The target is large ribosomal subunit protein uL23.

Target sequence: MSSDPRDVLLAPVISEKSYGLLDQNKYTFLVPPESNKTQIKIAVEKVFNVRVLDVNTINRQGKRKRTRRGWGQRKNTKRAIVTVAPGDRIDIFGPPVS

Starting antibody Fv, with heavy (HC) and light (LC) chains each numbered sequentially: VH: EVQLVESGGGLIQPGGSLRLSCAASGFTFDIYPMSWVRQAPGKGLEWVSVIYLLGGTSYADSVKGRFTISRDNSKNTLYLQMSSLRAEDTAVYYCARRPFTWLDYWGQGTMVTVSS VL: DIQMTQSPFTLSASVGDRVTITCRASQSVRNRVNWYQQKPGKAPKLLIYATDILESGVPSRFSGSESGTDFTLTISSLQPEDFATYYCQQNNKLPSTFGQGTKVEIK

Here is the predicted structure of the unmutated complex.
Amino acid sequence: MSSDPRDVLLAPVISEKSYGLLDQNKYTFLVPPESNKTQIKIAVEKVFNVRVLDVNTINRQGKRKRTRRGWGQRKNTKRAIVTVAPGDRIDIFGPPVS
Amino acid sequence: EVQLVESGGGLIQPGGSLRLSCAASGFTFDIYPMSWVRQAPGKGLEWVSVIYLLGGTSYADSVKGRFTISRDNSKNTLYLQMSSLRAEDTAVYYCARRPFTWLDYWGQGTMVTVSS
Amino acid sequence: DIQMTQSPFTLSASVGDRVTITCRASQSVRNRVNWYQQKPGKAPKLLIYATDILESGVPSRFSGSESGTDFTLTISSLQPEDFATYYCQQNNKLPSTFGQGTKVEIK
């Protein structure tokens, strides 16, 4: 079984909401729908060597759409909001506000 | 297939300027920090600069104030504007993708030679 | 700045040998050490990130480890395609810094 953190941490989520959470040391990632909070915590702590205090997940059901053969459904997605302990940070979004 | 292709290198006199470009394809460019790394002939690797997702930048002390990293996400292109070039800036310049804290894909590099 | 002191500078080895390359950080870099392989005339290639995680497609004969501020790249059984120059990199603090490189040559 691959334990590669890139199988769990698919992409950062960049939005007005996720940007606002950076001030609270909270980081939002796209994760596989089948992942759980423990897997996400382990992946973040291994990749970034930070202490994770909390993981909140948001499941998003794919919207139905019309196709030539009837209804189809877009792929489900899952997002994780990861809270990192004070003194640690994840730097891919940029330097901290001083 | 992830590809990074640098261009814009060449021979330039000291004090001159060049702009390097790095064309990206095969991935969603705007969700990755990007870096420049250089290698002088026969020497090791030296980190030059990074640009982060929200536009923040950082530079090695040796180039700070002379080089500017930028990106155009609509063109999937990373830039390095170099000015006040010195002989010690002579190197192959690589662009590299930075998913988190490592550089997973590198271009083949473009050579900059600064010589009288 | 954090210095990454890589040793040895040059290493002669035969196919099948166990090869060990060490990189010492001048201060704590947590697990934020990466290893790259570079062949002549080519761009570097990521081998190991976050101290000990293999990049996709890298053979399992490569491994990474740490003890304090000493970081080690190990090739358990050297193959002909492994003759190259290897670099460590810390990316815990800016400026990011590389080791001087270790050239692995055929004996």

All structures and binding effects here are computed rather than measured, and may be mistaken.

## HC Asp30Tyr + HC Leu54Met

Predicted affinity after HC Asp30Tyr + HC Leu54Met is about unchanged, so the starting design stays. HC Tyr30 leans against target Ile14, which the aspartate only grazed. In CDR-H2, Met54 keeps the leucine's contact with target Tyr19 but trades a backbone hydrogen bond to target Phe93 for packing. Gains and losses may cancel.

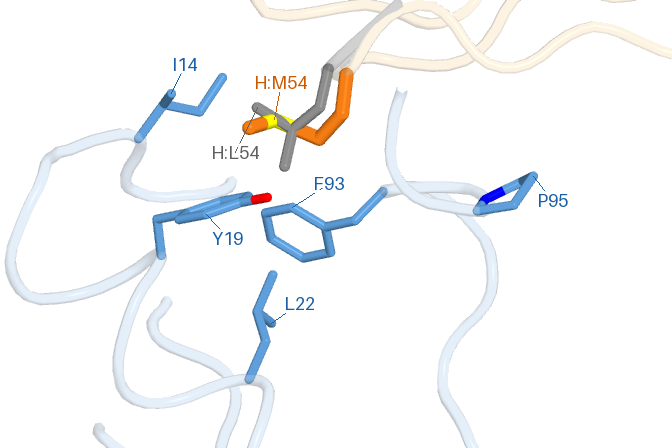
HC Leu54Met, with the old side chain gray, the new one orange, and target Ile14, Tyr19, Leu22 and Phe93 blue. Dashes in these pictures mark polar contacts in a single prediction; some don't hold up in repeat predictions, and the text doesn't count them.

## HC Leu53His + HC Phe100Tyr

Here HC Leu53His + HC Phe100Tyr is modeled, and it appears to impair binding severely, leaving no reliable pose. HC Leu53 lay against target Pro12, Ile14, Ile92 and Phe93, and HC Phe100 against target Phe29, Val47, Phe48 and Ile92. Both mutations bring polar groups to hydrophobic surfaces, and either could be responsible.

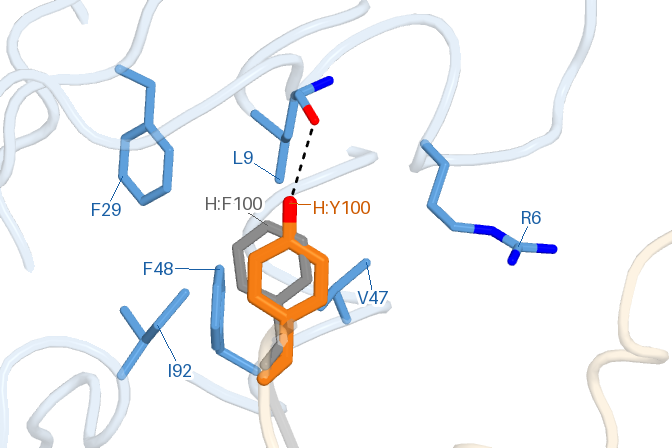
HC Phe100Tyr with target Phe29, Val47, Phe48 and Ile92.

## HC Leu54Asn + HC Arg98Lys

For the HC Leu54Asn + HC Arg98Lys mutant, predicted binding strength shrinks sharply, and the complex cannot be placed with confidence. Asparagine is probably a poor substitute for leucine beside target Tyr19. Lysine keeps the charge of HC Arg98 but may not reproduce its salt bridge to target Asp91.

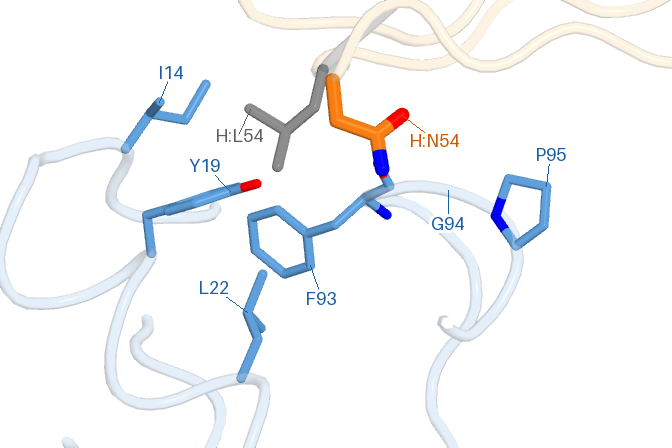
HC Leu54Asn, laid onto the earlier pose, with target Ile14, Tyr19 and Phe93.

## HC Tyr52Met + LC Asn92Ser

With HC Tyr52Met + LC Asn92Ser, predicted association is strongly favored over the starting design, and this becomes the best design so far. HC Tyr52 spanned target Asp91 through Pro95, whereas methionine meets only Asp91 and Ile92. LC Ser92 just reaches target Asn49. Nearby, LC Arg32 settles against target Phe48 and Asn49, while LC Arg30 loses its salt bridge to target Asp88. These contacts do not readily explain so large a gain.

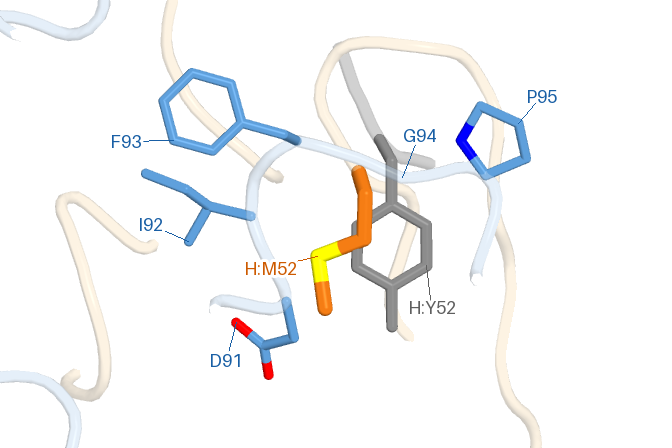
HC Tyr52Met with target Asp91, Ile92, Phe93, Gly94 and Pro95.

## HC Met52Lys + LC Ala50Val

HC Met52Lys + LC Ala50Val is predicted to bind far more loosely than the best design so far, with no dependable pose. Lysine puts a charge where methionine covered target Asp91 and Ile92. Valine adds bulk where LC Ala50 skimmed target Lys46, so crowding is also possible.

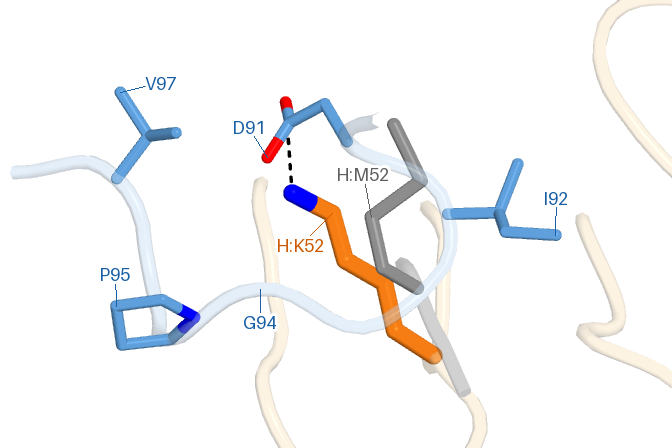
HC Met52Lys with target Asp91, Ile92, Gly94 and Pro95.

## HC Leu53Pro + HC Pro99Glu

Modeled affinity after HC Leu53Pro + HC Pro99Glu is reduced. HC Glu99 gains a salt bridge to target Arg6, but HC Pro53 retains only target Ile14 from the leucine's hydrophobic patch. The backbone hydrogen bond to target Ile92 also goes, and proline has no amide hydrogen to offer. These losses probably outweigh the new charge pair.

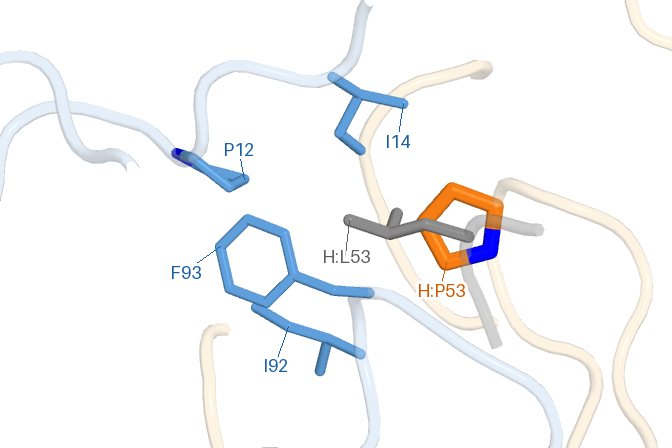
HC Leu53Pro with target Pro12, Ile14, Ile92 and Phe93.

## HC Ile31Phe + LC Leu94Ser

Modeling HC Ile31Phe + LC Leu94Ser suggests impaired binding. The HC phenylalanine only brushes target Ala11 and Pro12, as isoleucine did, and LC Ser94 gives up a faint contact with target Asp91. Such small changes leave the decline largely unexplained.

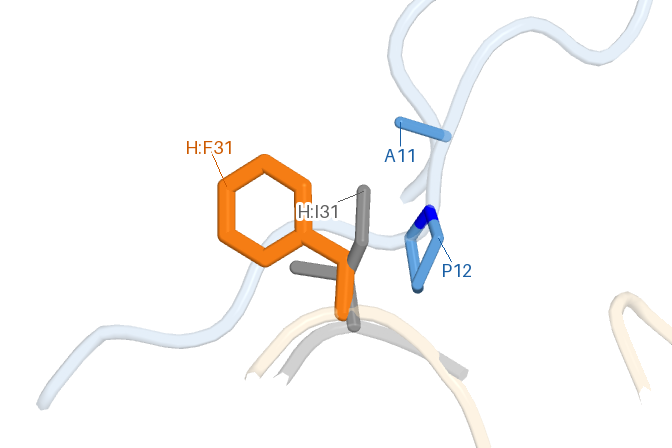
HC Ile31Phe with target Ala11 and Pro12.

## HC Met52Lys + HC Gly56Val

For HC Met52Lys + HC Gly56Val, computed binding strength falls steeply and no credible pose emerges. HC Gly56 sat at the edge of target Gly94, Pro95 and Pro96, where valine may not fit. Lysine at HC 52 has now fared badly with two different partners, suggesting that it is poorly tolerated despite nearby target Asp91.

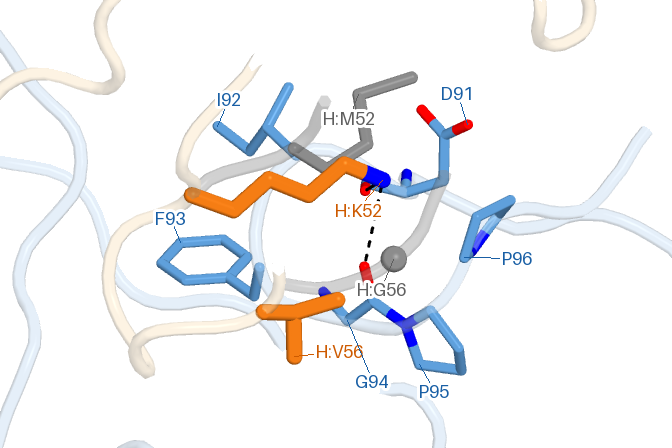
HC Met52Lys + HC Gly56Val with target Asp91, Ile92, Gly94, Pro95 and Pro96.

## HC Phe100Thr + HC Trp102Lys

With HC Phe100Thr + HC Trp102Lys, predicted association is heavily disfavored, and the pose is uncertain. CDR-H3 loses both the phenylalanine in the pocket around target Phe48 and the tryptophan against target Arg6 and Val47. Threonine probably underfills the pocket, and lysine may be repelled by Arg6.

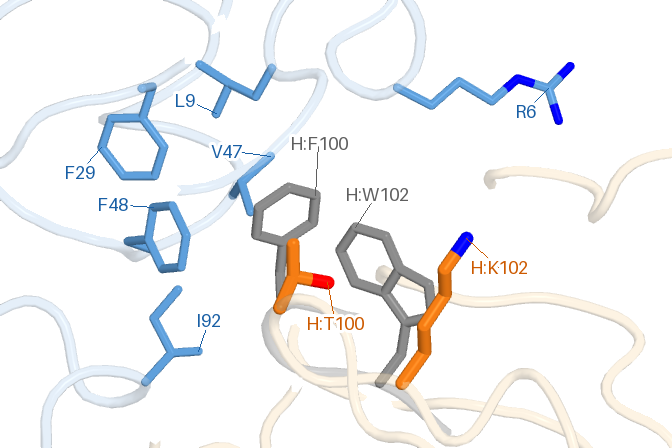
HC Phe100Thr + HC Trp102Lys with target Arg6, Phe29, Val47 and Phe48.

## HC Phe100Trp + LC Ala50Tyr

HC Phe100Trp + LC Ala50Tyr is likely looser than the best design so far, according to the prediction. HC Trp100 extends to target Ala11 and Pro12, and LC Tyr50 reaches target Pro5 and Val47. However, HC Trp102 leaves target Val47, and LC Asp52 loses its salt bridge to target Lys46. The added bulk seems to displace useful neighbors.

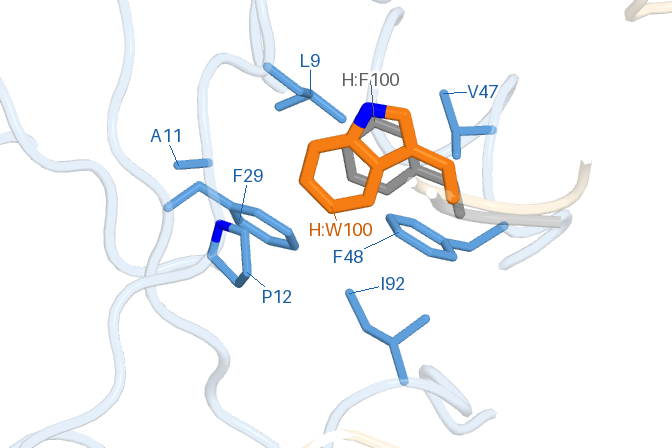
HC Phe100Trp with target Leu9, Ala11, Pro12, Phe29 and Phe48.

## HC Ile31Tyr + HC Phe100Asn

Predicted affinity after HC Ile31Tyr + HC Phe100Asn is essentially unchanged, and neither mutation is kept. The pose shifts. HC Asn100 replaces most of the phenylalanine's packing with hydrogen bonds to the backbone of target Phe48, Arg89 and Asp91. HC Tyr31 rests more fully on target Ala11 and Pro12, and HC Tyr32 engages target Arg6. A polar residue can therefore serve at HC 100, perhaps only when it finds partners.

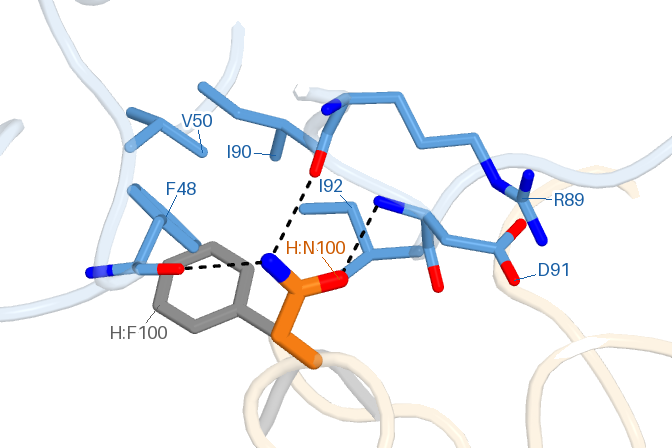
HC Phe100Asn, with the old binder laid onto the new pose, beside target Phe48, Arg89 and Asp91.

## HC Arg98Tyr + HC Thr101Val

In the model, HC Arg98Tyr + HC Thr101Val greatly impairs binding. HC Tyr98 forfeits the salt bridge to target Asp91. HC Val101 resembles threonine in shape but lacks its hydroxyl, and loses both a hydrogen bond to the target Val47 backbone and packing against target Phe48. Removing these polar anchors together plausibly explains the drop.

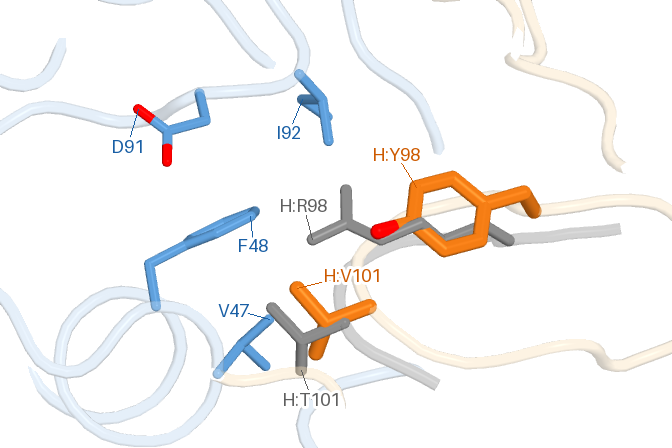
HC Arg98Tyr + HC Thr101Val with target Val47, Phe48, Asp91 and Ile92.

## LC Asp52Leu + LC Ser56Gly

For LC Asp52Leu + LC Ser56Gly, expected binding strength shrinks greatly. Neither new CDR-L2 residue holds a contact with the target. LC Ser56 only grazed target Arg6, so the lost salt bridge between LC Asp52 and target Lys46 is the likelier cause.

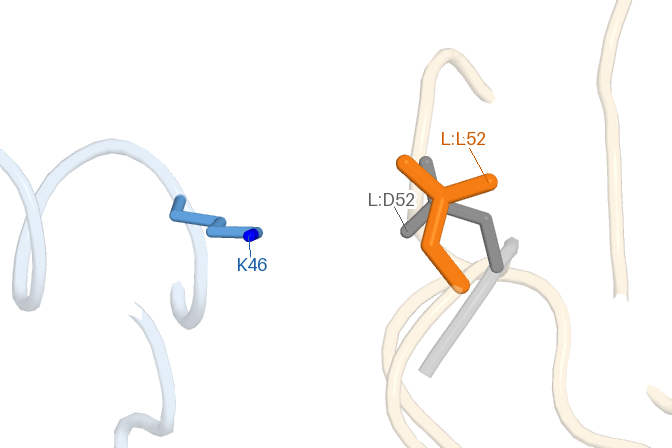
LC Asp52Leu with target Lys46.

## HC Leu54Phe + HC Pro99Asp

With HC Leu54Phe + HC Pro99Asp, predicted association is favored, making this the best design so far. HC Phe54 keeps target Ile14, Tyr19 and Phe93 and adds Leu22, apparently filling the hydrophobic patch better. HC Asp99 forms a salt bridge to target Arg6, as glutamate did, this time with HC Leu53 intact. Either mutation or both may contribute.

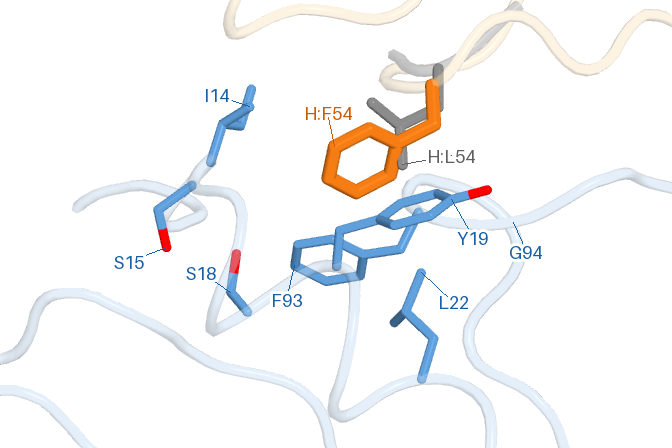
HC Leu54Phe with target Ile14, Tyr19, Leu22 and Phe93.

## HC Met52Trp + LC Asn31Leu

HC Met52Trp + LC Asn31Leu is predicted to bind more tightly and takes over as the best design so far. The broad ring of HC Trp52 covers target Gly94 and Pro95 as well as Asp91 and Ile92. LC Leu31 hydrogen-bonds to target Asn49 through its backbone. Together these seem to outweigh LC Arg32 leaving target Val47 and Phe48 and approaching the like charge of Lys46.

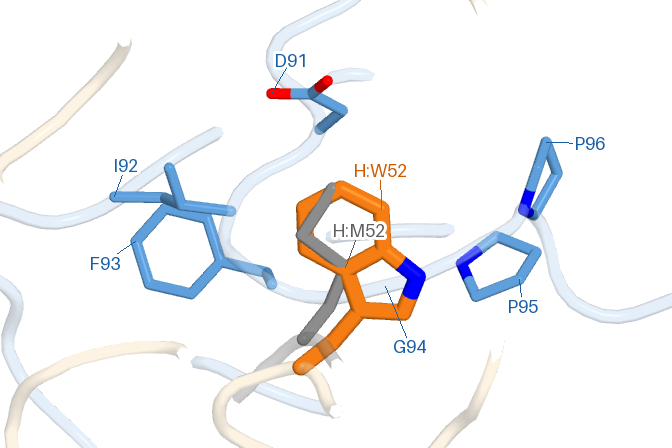
HC Met52Trp with target Asp91, Ile92, Gly94 and Pro95.

## HC Phe54Met + LC Asn91Ala

Computed affinity after HC Phe54Met + LC Asn91Ala is reduced. HC Met54 loses target Leu22 and Phe93, and neighboring Leu53 loses its backbone hydrogen bond to target Ile92. LC Asn91 had only a marginal contact with target Asp91, so removing the ring probably matters more.

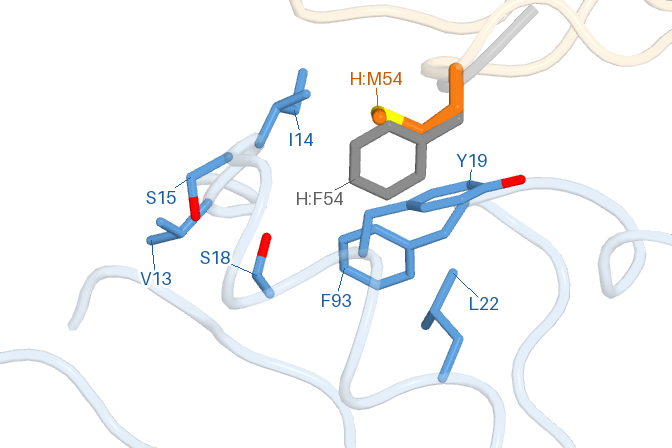
HC Phe54Met with target Ile14, Tyr19, Leu22 and Phe93.

## HC Phe54Tyr + LC Ser92Ala

Modeled together, HC Phe54Tyr + LC Ser92Ala appear to leave binding unaffected, and are not carried forward. HC Tyr54 preserves the ring's packing and adds hydrogen bonds to target Ser18 and the backbone of Ser15 and Tyr19. LC 92 stays peripheral. The new bonds may merely repay the cost of taking a hydroxyl out of water.

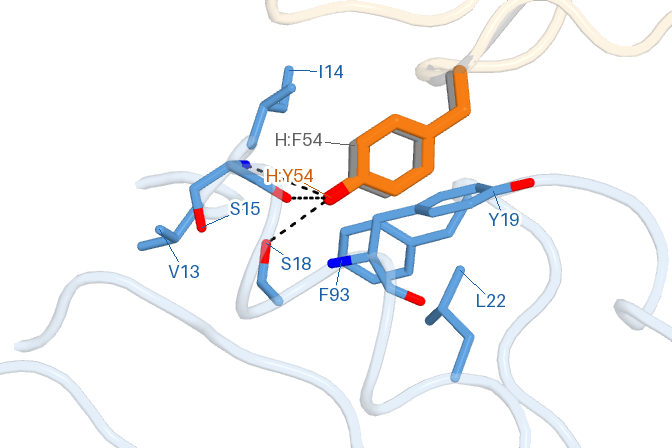
HC Phe54Tyr with target Ser15, Ser18, Tyr19 and Leu22.

## HC Pro33Arg + HC Trp52Phe

For HC Pro33Arg + HC Trp52Phe, predicted binding strength drops sharply. HC Arg33 keeps the proline's contact with target Ile92 and hydrogen-bonds to its backbone, while HC Phe52 exchanges target Asp91 for Phe93. HC Leu53 loses both its packing and its backbone bond with target Ile92, and HC Phe54 leaves target Leu22. The long arginine may be pushing CDR-H2 aside.

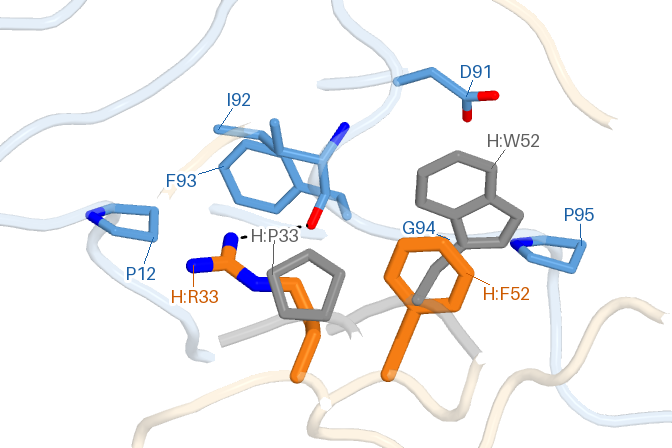
HC Pro33Arg + HC Trp52Phe with target Asp91, Ile92, Phe93 and Pro95.

## What the predictions favor

The best design overall carries HC Tyr52Trp + HC Leu54Phe + HC Pro99Asp + LC Asn31Leu + LC Asn92Ser. It is predicted to bind far better than the start, with a confidently modeled interface.

Final sequence: VH: EVQLVESGGGLIQPGGSLRLSCAASGFTFDIYPMSWVRQAPGKGLEWVSVIWLFGGTSYADSVKGRFTISRDNSKNTLYLQMSSLRAEDTAVYYCARRDFTWLDYWGQGTMVTVSS VL: DIQMTQSPFTLSASVGDRVTITCRASQSVRLRVNWYQQKPGKAPKLLIYATDILESGVPSRFSGSESGTDFTLTISSLQPEDFATYYCQQNSKLPSTFGQGTKVEIK

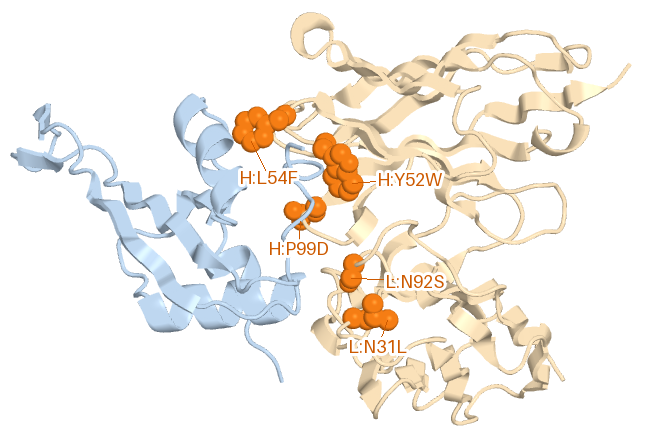
The final complex, with the target pale blue, the binder pale orange and side chains that differ from the start as orange spheres.

Mutations came in pairs, so individual preferences remain inferences. The predictions favor a hydrophobic CDR-H2 over the target's Ile92 loop: tryptophan at HC 52, leucine at HC 53 with its backbone bond intact, and phenylalanine or tyrosine at HC 54 reaching target Tyr19 and Leu22. In CDR-H3, HC Phe100 suits the pocket around target Phe48, supported by Thr101 and Trp102, although asparagine is comparable in a shifted pose.

Around this core, they favor complementary charges: HC Arg98 for target Asp91, LC Asp52 for target Lys46, and HC Asp99, HC Asp104 and LC Glu55 for target Arg6. They argue against lysine at HC 52, histidine or proline at HC 53, and added bulk at HC 33 or LC 50. New contacts appear to offer little when they cost an existing salt bridge or the backbone bond to target Ile92.